# Substitutions in a nanobody against a glutaredoxin domain-containing protein

The target is a glutaredoxin domain-containing protein from Sar.

Target sequence: MLARLASRSLPTARALRMAAPARLFSDTHDDFKPKYHAAASAEPDDVLKLIQSHVSTYPIMLYMKGTPTSPQCGFSRQVVQIMHAQGVSFDSVNVLDHPEIREGVKEFSQWPTIPQLFVNGEFVGGCDIITDMHKSGELEDLLKPFAK

Starting nanobody, numbered sequentially along the chain: EVQLVESGGGLVQPGGSLRLSCAASGFTVSLFAIAWFRQAPGKEREGVSGIDLPLDEIYYADSVKGRFTISSDNAKNTVYLQMNSLRPEDTAVYYCARQRFPRRLGLEEETYGYWGKGTLVTVSS

Predicted structure:
């Protein structure tokens, strides 16, 4: 349900390359029945195309557990806090509502964990990387075009 | 500021060894993919070896497999390239580079956004 979170209409992003499947993954219980419009969202290739469309359409996209107002894990909360400290608006997907997207984004980015931040269609990192870039000032430089 | 500083280059006879160091600052080396590239006079820059600790991946170009070993010392925020059994064709400026963003570890130069200034290795009798 990415469209309901979009606050900007500037979809300029560089395309991400599809990569070989990663060996690492995280596990979490799926206790919800997610609702998608198209049944095609269950196919692996269709999920990757959907993720590509999302990160190309929305300049800053965060795949997280929970929502920015109600993060459901400490790693997701920490990235949200960092993004707020950077003074930027962003779009998000709660992967707990969308199990196919949760697994698909790990394949798409070749990164085994959630959260995952994308900027201009490029995977930037998860919690540890974003924290490191925040402390060093690299994240501020990356996000400067979007800061208020 | 992301910085990479290479050292350890020099003149060595064929069959000799050198260890190159890439001292990183402005980021934590164990969170990112780091690779070595080299450029011989009159040639295009080519990938030599790469390491990505978060994804537990190491790559070597076919021309250096079995002779070169990449490693890291995370406490020193430094990546090393141990070069053994050196040959005249290994003569090049060696560069350390970090991928701009996480992605599949590879030796394609265009995925690397931060570069050191290089260190010269000369293998000559």
């Amino acid at each position: 349900m990415l469209a309901r979170l979009a606050s900007r209409s500037l979809p300029t992003a560089r395309a991400l390359r599809m990569a070989a499947p990663a060996r690492l993954f995280s596990d979490t219980h799926d206790d919800f029945k997610p609702k998608y419009h198209a049944a095609a969202s269950a196919e692996p290739d269709d999920v990757l195309k959907l993720i590509q469309s999302h990160v190309s359409t929305y300049p800053i996209m965060l795949y997280m557990k929970g929502t920015p107002t109600s993060p459901q894990c400490g790693f997701s909360r920490q990235v949200v806090q960092i993004m707020h400290a950077q003074g930027v608006s962003f779009d998000s997907v709660n992967v707990l509502d969308h199990p196919e997207i949760r697994e698909g984004v790990k394949e798409f980015s070749q990164w085994p964990t959630i959260p995952q931040l994308f900027v201009n269609g490029e995977f930037v990192g998860g919690c540890d990387i974003i924290t490191d870039m925040h402390k060093s000032g690299e994240l501020e430089d990356l996000l400067k075009p979007f800061a208020k | 500021e992301v910085q990479l500083v290479e050292s350890g280059g020099g003149l060595v006879q064929p069959g000799g060894s050198l260890r190159l160091s890439c001292a990183a600052s402005g980021f934590t080396v164990s969170l990112f993919a780091i690779a070595w590239f080299r450029q011989a006079p009159g040639k295009e820059r080519e990938g030599v070896s790469g390491i990505d600790l978060p994804l537990d991946e190491i790559y070597y170009a076919d021309s250096v497999k079995g002779r070169f070993t990449i490693s890291s010392d995370n406490a020193k925020n430094t990546v090393y390239l141990q070069m053994n059994s050196l040959r005249p064709e290994d003569t090049a400026v060696y560069y350390c580079a970090r991928q701009r963003f996480p992605r599949r570890l590879g030796l394609e130069e265009e995925t690397y956004g931060y570069w050191g200034k290089g260190t010269l290795v000369t293998v000559s009798s």

All structures and binding effects here come from computation, not from measurement.

## 1. D to G at position 56

Q: The binder's D56, in CDR2, has no steady contact with the target. Would the binder bind better or worse after D to G at position 56?

A: Worse, by prediction, so the starting design stays. G56 makes no lasting contact either, but the binder shifts on the target. Glycine may loosen the loop, though the contacts do not explain the loss.

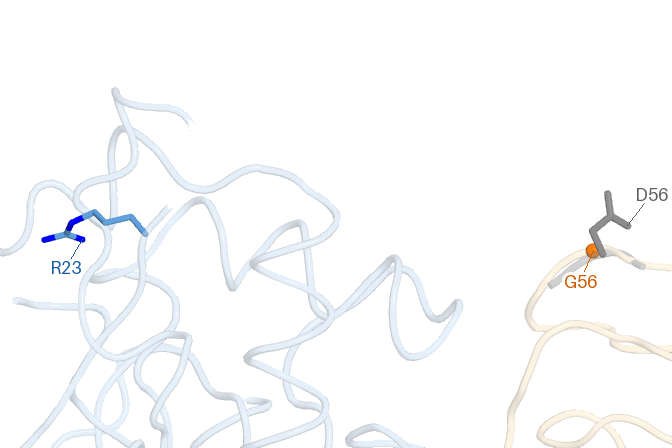
D to G at position 56, with the old side chain in gray, the new residue in orange and target R23 in blue. Each close-up shows one of several predicted models, with close polar atoms joined by dashes; a bond that most other predictions lack is treated as absent in the text.

## 2. L to A at position 55

Q: The binder's L55, in CDR2, rests against target W111. Does L to A at position 55 compromise recognition of the target?

A: Yes, predicted recognition is badly compromised, and L55 is kept. No reliable bound arrangement emerges. Alanine is probably too short to cover the broad tryptophan ring as leucine does.

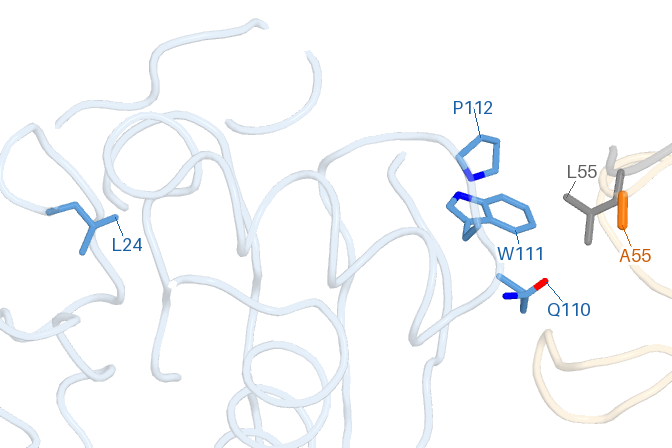
L to A at position 55, with target L24, Q110, W111 and P112.

## 3. F to V at position 101

Q: The binder's F101, in CDR3, lies against target V124 and L142. What happens to binding with F to V at position 101?

A: Predicted binding gets much weaker, and the candidate is dropped. It has no dependable placement on the target. Valine is hydrophobic too, but likely cannot span the patch between the target's strand and helix.

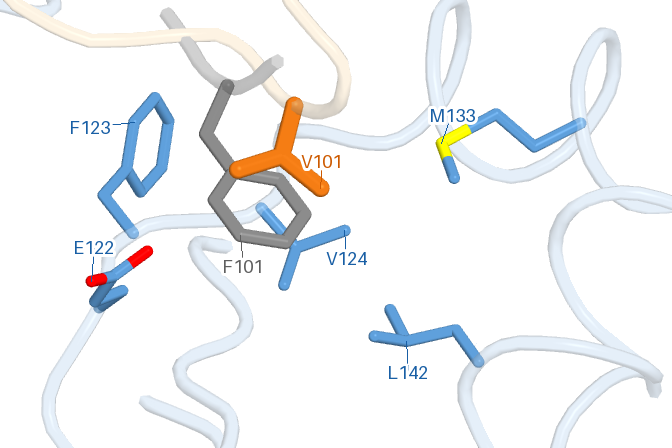
F to V at position 101, with target E122, F123, V124, M133 and L142.

## 4. F to A at position 27

Q: The binder's F27, in CDR1, only grazes target D132. Would F to A at position 27 strengthen the binder's grip?

A: Yes, the modelled grip strengthens, and this becomes the best design so far. A27 also just brushes D132, while the binder settles into a different position. Removing a bulky ring that adds little contact may let CDR1 sit more comfortably against the target helix.

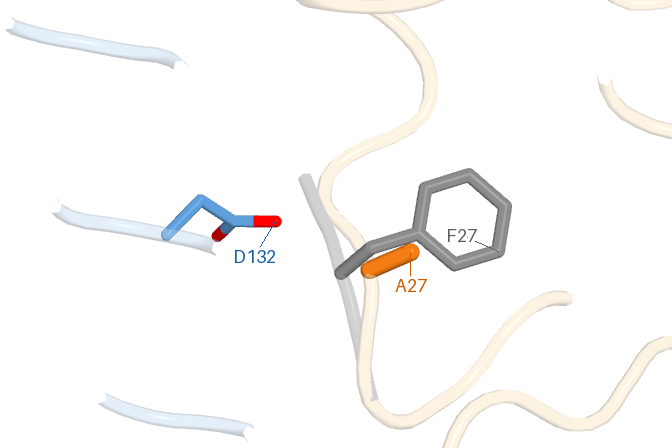
F to A at position 27 beside target D132, with the old binder overlaid on the new pose.

## 5. P to V at position 54

Q: The binder's P54, in CDR2, sits against target W111. Is binding increased, decreased or unchanged by P to V at position 54?

A: Greatly decreased, by prediction, so P54 stays. No convincing complex forms. Proline both restrains the backbone and offers a ring that fits well against aromatic faces, and valine probably replaces neither role.

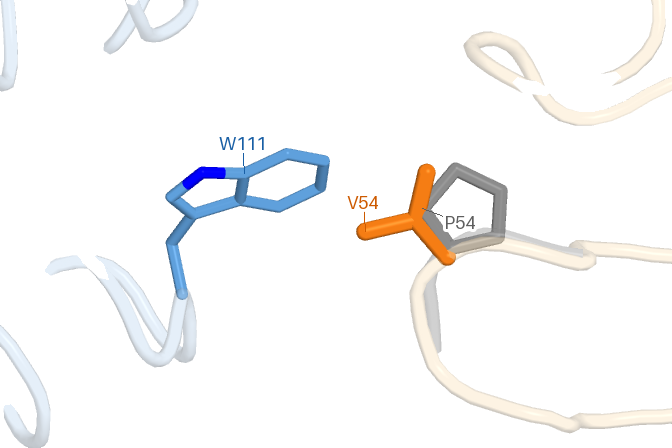
P to V at position 54 beside target W111, with the variant overlaid on the earlier pose.

## 6. A to Y at position 27

Q: The binder's A27 has only a marginal contact with target D132. Would binding be better or worse after A to Y at position 27?

A: Worse, as modelled, and A27 remains. Y27 skims target D132 and E138, and the binder moves. Its V2 gains contact with target E138 and its R104 with target Q110, but its L31 loses target I129. Since alanine outperforms both phenylalanine and tyrosine, a large ring here seems to hinder the seating of CDR1.

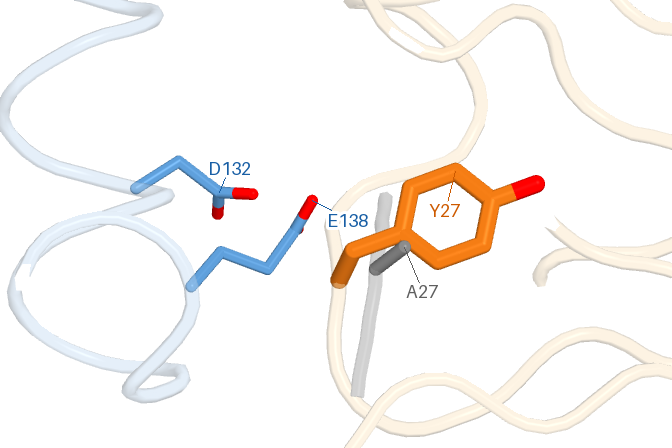
A to Y at position 27 beside target D132 and E138, with the old binder overlaid on the new pose.

## 7. D to G at position 56, alongside A27

Q: In the binder carrying A27, D56 still has no regular partner on the target. Does D to G at position 56 compromise recognition in this setting?

A: No, predicted recognition is about the same, and the best design so far keeps D56. G56 finds no partner either. The same substitution hurts the starting design, which suggests that its effect depends on the rest of the binder.

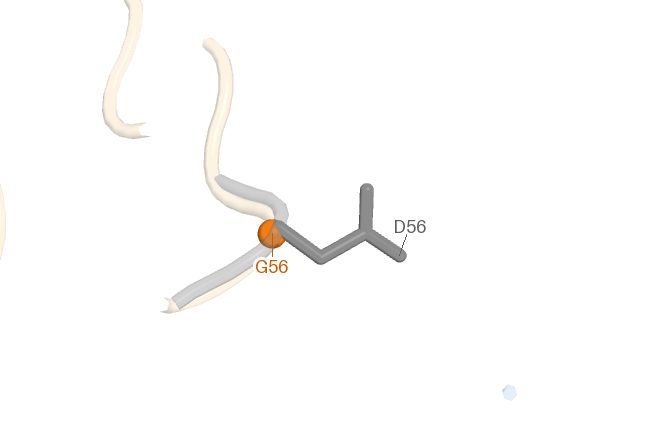
D to G at position 56, with the old binder overlaid on the new pose and no target residue near enough to draw.

## 8. L to I at position 55

Q: The binder's L55 leans on target W111. What happens to binding if we go with L to I at position 55?

A: Computed binding gets weaker, so leucine stays. I55 no longer packs against target W111 and only grazes Q110. Isoleucine is the same size but branches nearer the backbone, so, taken with the alanine result, leucine's reach and shape appear to matter.

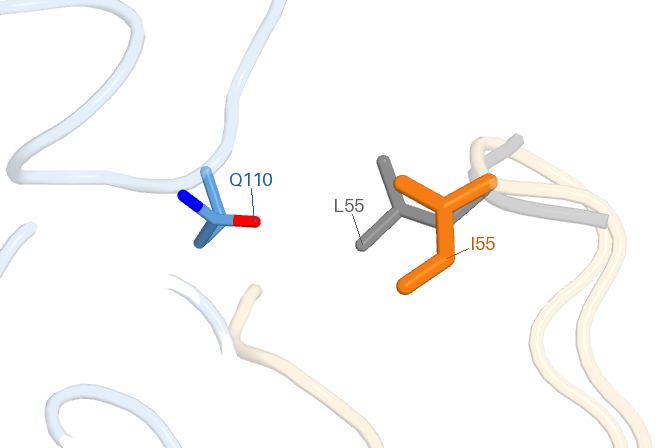
L to I at position 55 beside target Q110, with the old binder overlaid on the new pose.

## 9. T to S at position 28

Q: The binder's T28, in CDR1, hydrogen-bonds to target D132 through both backbone and side chain. Would T to S at position 28 strengthen the grip?

A: No, the predicted grip weakens sharply, and T28 is retained. The candidate cannot be placed on the target with any certainty. Serine keeps the hydroxyl, so the missing methyl group may be what holds threonine in a good orientation for bonding.

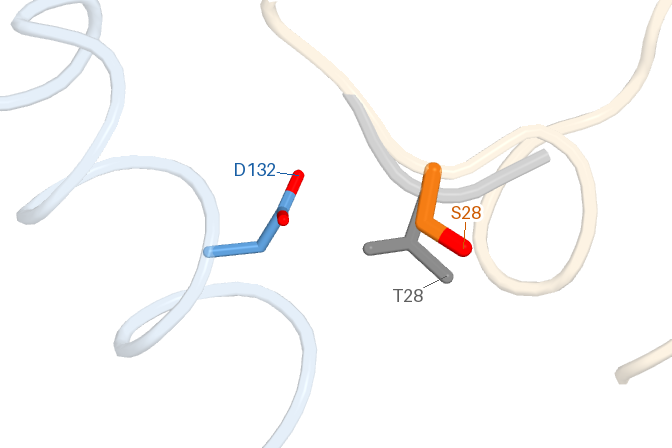
T to S at position 28, with target D132.

## 10. P to Y at position 102

Q: The binder's P102, in CDR3, nestles among target W111, F123, V124 and I129. Does P to Y at position 102 leave binding increased, decreased or unchanged?

A: Predicted binding is greatly decreased, and proline stays. No trustworthy bound structure results. Tyrosine is probably too large for this hydrophobic hollow, and the loop also loses proline's rigidity.

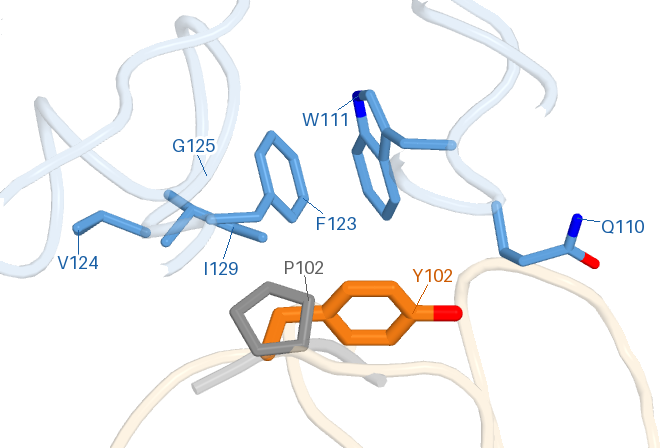
P to Y at position 102, with target Q110, W111, F123, V124, G125 and I129.

## 11. R to S at position 100

Q: The binder's R100, in CDR3, makes only glancing contact with target E138 and L142. Would the binder bind better or worse after R to S at position 100?

A: Far worse, by prediction, so R100 is kept. No clear binding position emerges. Such light contacts do not explain so large a loss, though arginine may support the loop's shape or complement the acidic target surface nearby.

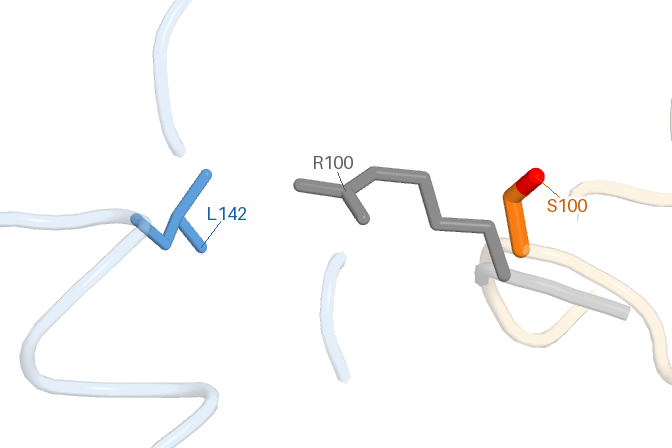
R to S at position 100, with target L142.

## 12. T to N at position 28

Q: The binder's T28 holds target D132 by backbone and side-chain hydrogen bonds. Does T to N at position 28 compromise recognition?

A: Yes, modelled recognition is compromised, and threonine remains. N28 loses those bonds and scarcely reaches D132, although binder V2 now meets target E138. Asparagine can donate hydrogen bonds, but its longer side chain probably puts the donor in the wrong place.

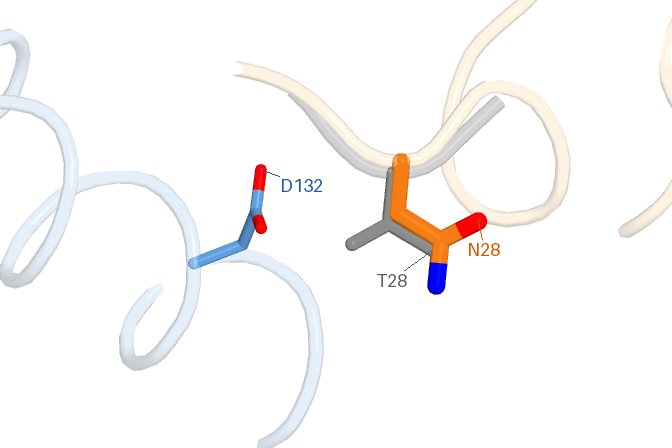
T to N at position 28, with target D132.

## 13. F to I at position 32

Q: The binder's F32, in CDR1, presses against target I129. What happens to binding with F to I at position 32?

A: It is predicted to weaken, so F32 stays. I32 still contacts I129, and binder E1 gains a backbone-to-backbone hydrogen bond with target S136. The contacts alone do not account for the loss, but the aromatic ring may fill the space beside the helix more completely.

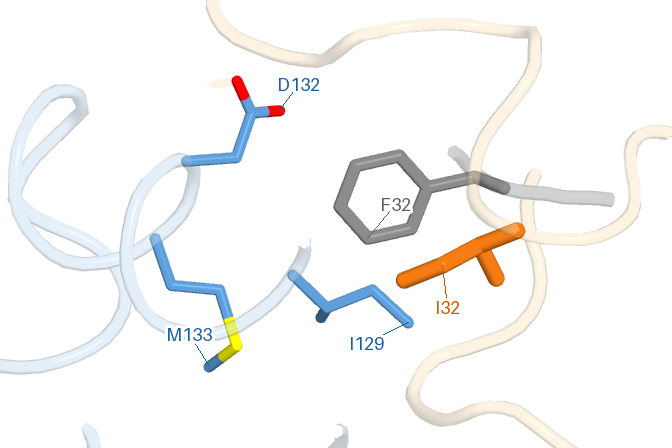
F to I at position 32, with target I129, D132 and M133.

## 14. F to W at position 101

Q: In the best design so far, F101 fits against target E122, V124 and L142. After F to W at position 101, does binding go down?

A: Yes, computed binding goes down a long way, and the substitution is discarded. The candidate has no well-defined place on the target. With the smaller valine also failing, the site seems to need a close fit that tryptophan's larger ring system cannot give.

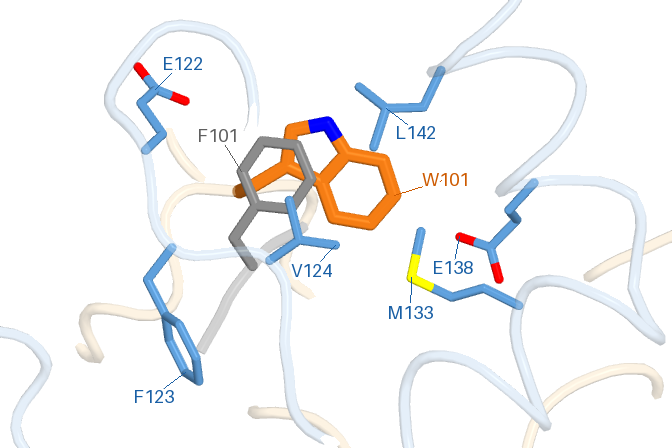
F to W at position 101, with target E122, F123, V124, M133, E138 and L142.

## 15. D to N at position 52

Q: The binder's D52, in CDR2, makes no consistent contact with the target. Would D to N at position 52 strengthen the grip?

A: Yes, the predicted grip strengthens greatly, and the best design so far now carries both A27 and N52. N52 has no consistent target contact either, but binder R104 comes to rest against target Q110. The benefit is probably indirect. Removing a negative charge while keeping nearly the same shape may help the loops settle, or ease the approach to an acidic surface.

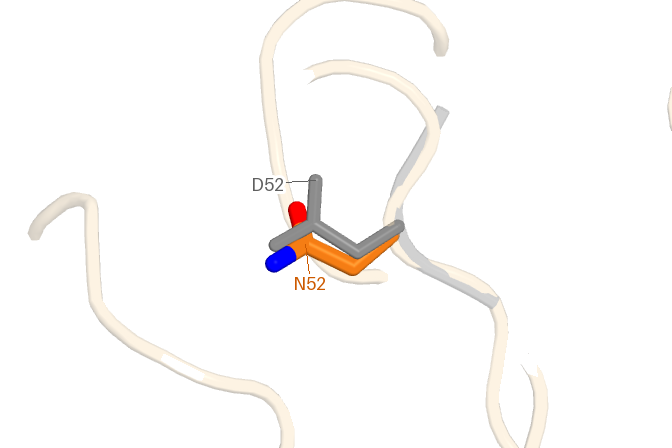
D to N at position 52, with the old binder overlaid on the new pose and no target residue near enough to draw.

## 16. T to Y at position 28

Q: The binder's T28 still hydrogen-bonds to target D132 through backbone and side chain. Is binding increased, decreased or unchanged by T to Y at position 28?

A: Strongly decreased, as modelled, so T28 is kept. Y28 lies against D132 without those bonds, and binder V2 picks up contact with target E138. Ring packing is likely a poor exchange for hydrogen bonds to a carboxylate. With serine and asparagine also falling short, threonine's particular geometry appears important.

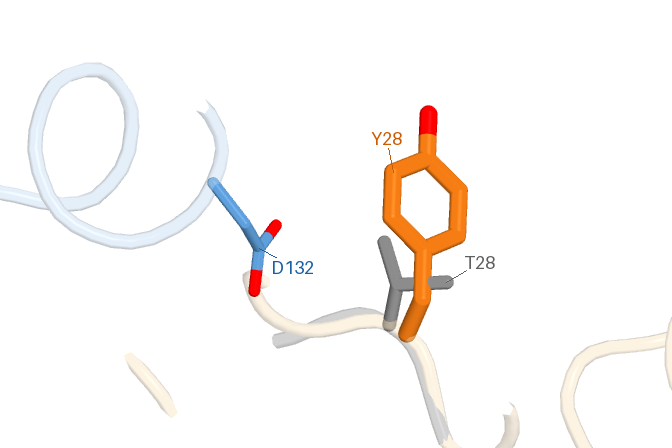
T to Y at position 28, with target D132.

## 17. R to I at position 98

Q: The binder's R98, in CDR3, forms a salt bridge with target E138. Would binding be better or worse after R to I at position 98?

A: Much worse, by prediction, and arginine stays. No reliable complex is found. Isoleucine cannot form a salt bridge, so E138 probably loses a charged partner that helps position the binder.

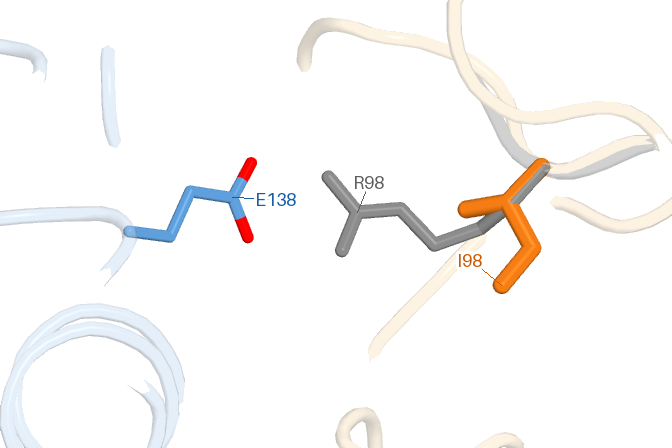
R to I at position 98 beside target E138, with the variant overlaid on the earlier pose.

## 18. F to I at position 101

Q: The binder's F101 remains in contact with target E122, V124 and L142. Does F to I at position 101 compromise recognition?

A: Yes, predicted recognition is severely compromised, and F101 is retained. The candidate finds no convincing position on the target. Valine, tryptophan and isoleucine all fail here, which suggests that the site needs phenylalanine's size and flat shape as well as its hydrophobicity.

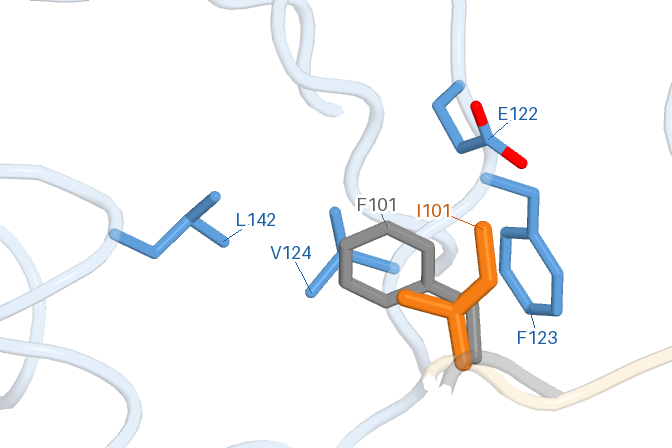
F to I at position 101 beside target E122, F123, V124 and L142, with the variant overlaid on the earlier pose.

## The final design

The best design overall combines F to A at position 27 with D to N at position 52. It is predicted to bind far better than the starting nanobody, with a well-defined interface.

Final sequence: EVQLVESGGGLVQPGGSLRLSCAASGATVSLFAIAWFRQAPGKEREGVSGINLPLDEIYYADSVKGRFTISSDNAKNTVYLQMNSLRPEDTAVYYCARQRFPRRLGLEEETYGYWGKGTLVTVSS

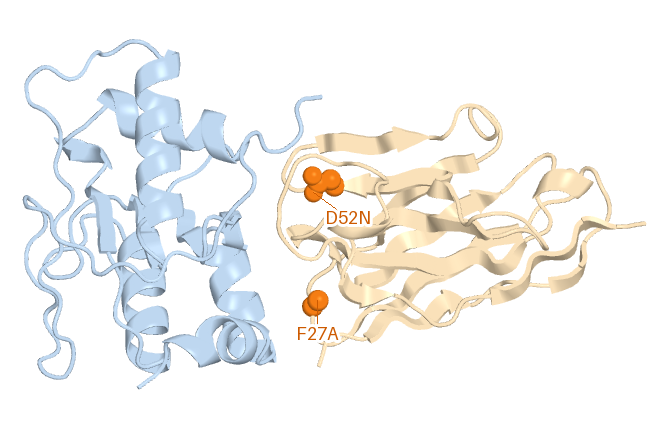
The whole final complex, with the target in pale blue, the binder in pale orange and its substituted side chains, A27 and N52, as orange spheres.

## What this target wants from a binder

The predictions favor a closely fitted hydrophobic center supplied by CDR3. Binder F101 lays its ring against target E122, V124 and L142, while the compact P102 sits among target W111, F123, V124, G125 and I129. In CDR2, they favor proline at 54 and leucine at 55 against target W111, with L55 also reaching target P112. In CDR1, L31 covers target D128, I129 and D132, and an aromatic ring at 32 suits target I129 better than isoleucine does.

Polar contacts surround this center. The predictions favor threonine at 28 to hydrogen-bond with target D132, and arginine at 98 to pair with target E138. In the final model, binder Y114 also hydrogen-bonds to target E138, binder R103 forms a salt bridge with target E122, and binder R104 hydrogen-bonds to target Q110. These residues, like L31, are not tested by substitution.

The predicted gains come from binder positions with little or no direct contact: a small side chain at 27 and a neutral amide at 52. Light contact does not make a position free to change, however, as R100 shows. The predictions argue against large rings at 27, 28 or 102, against giving up P54, P102, R98 or R100, and against even the conservative substitutions tried at 28, 55 and 101, where exact shape seems to count as much as chemical class.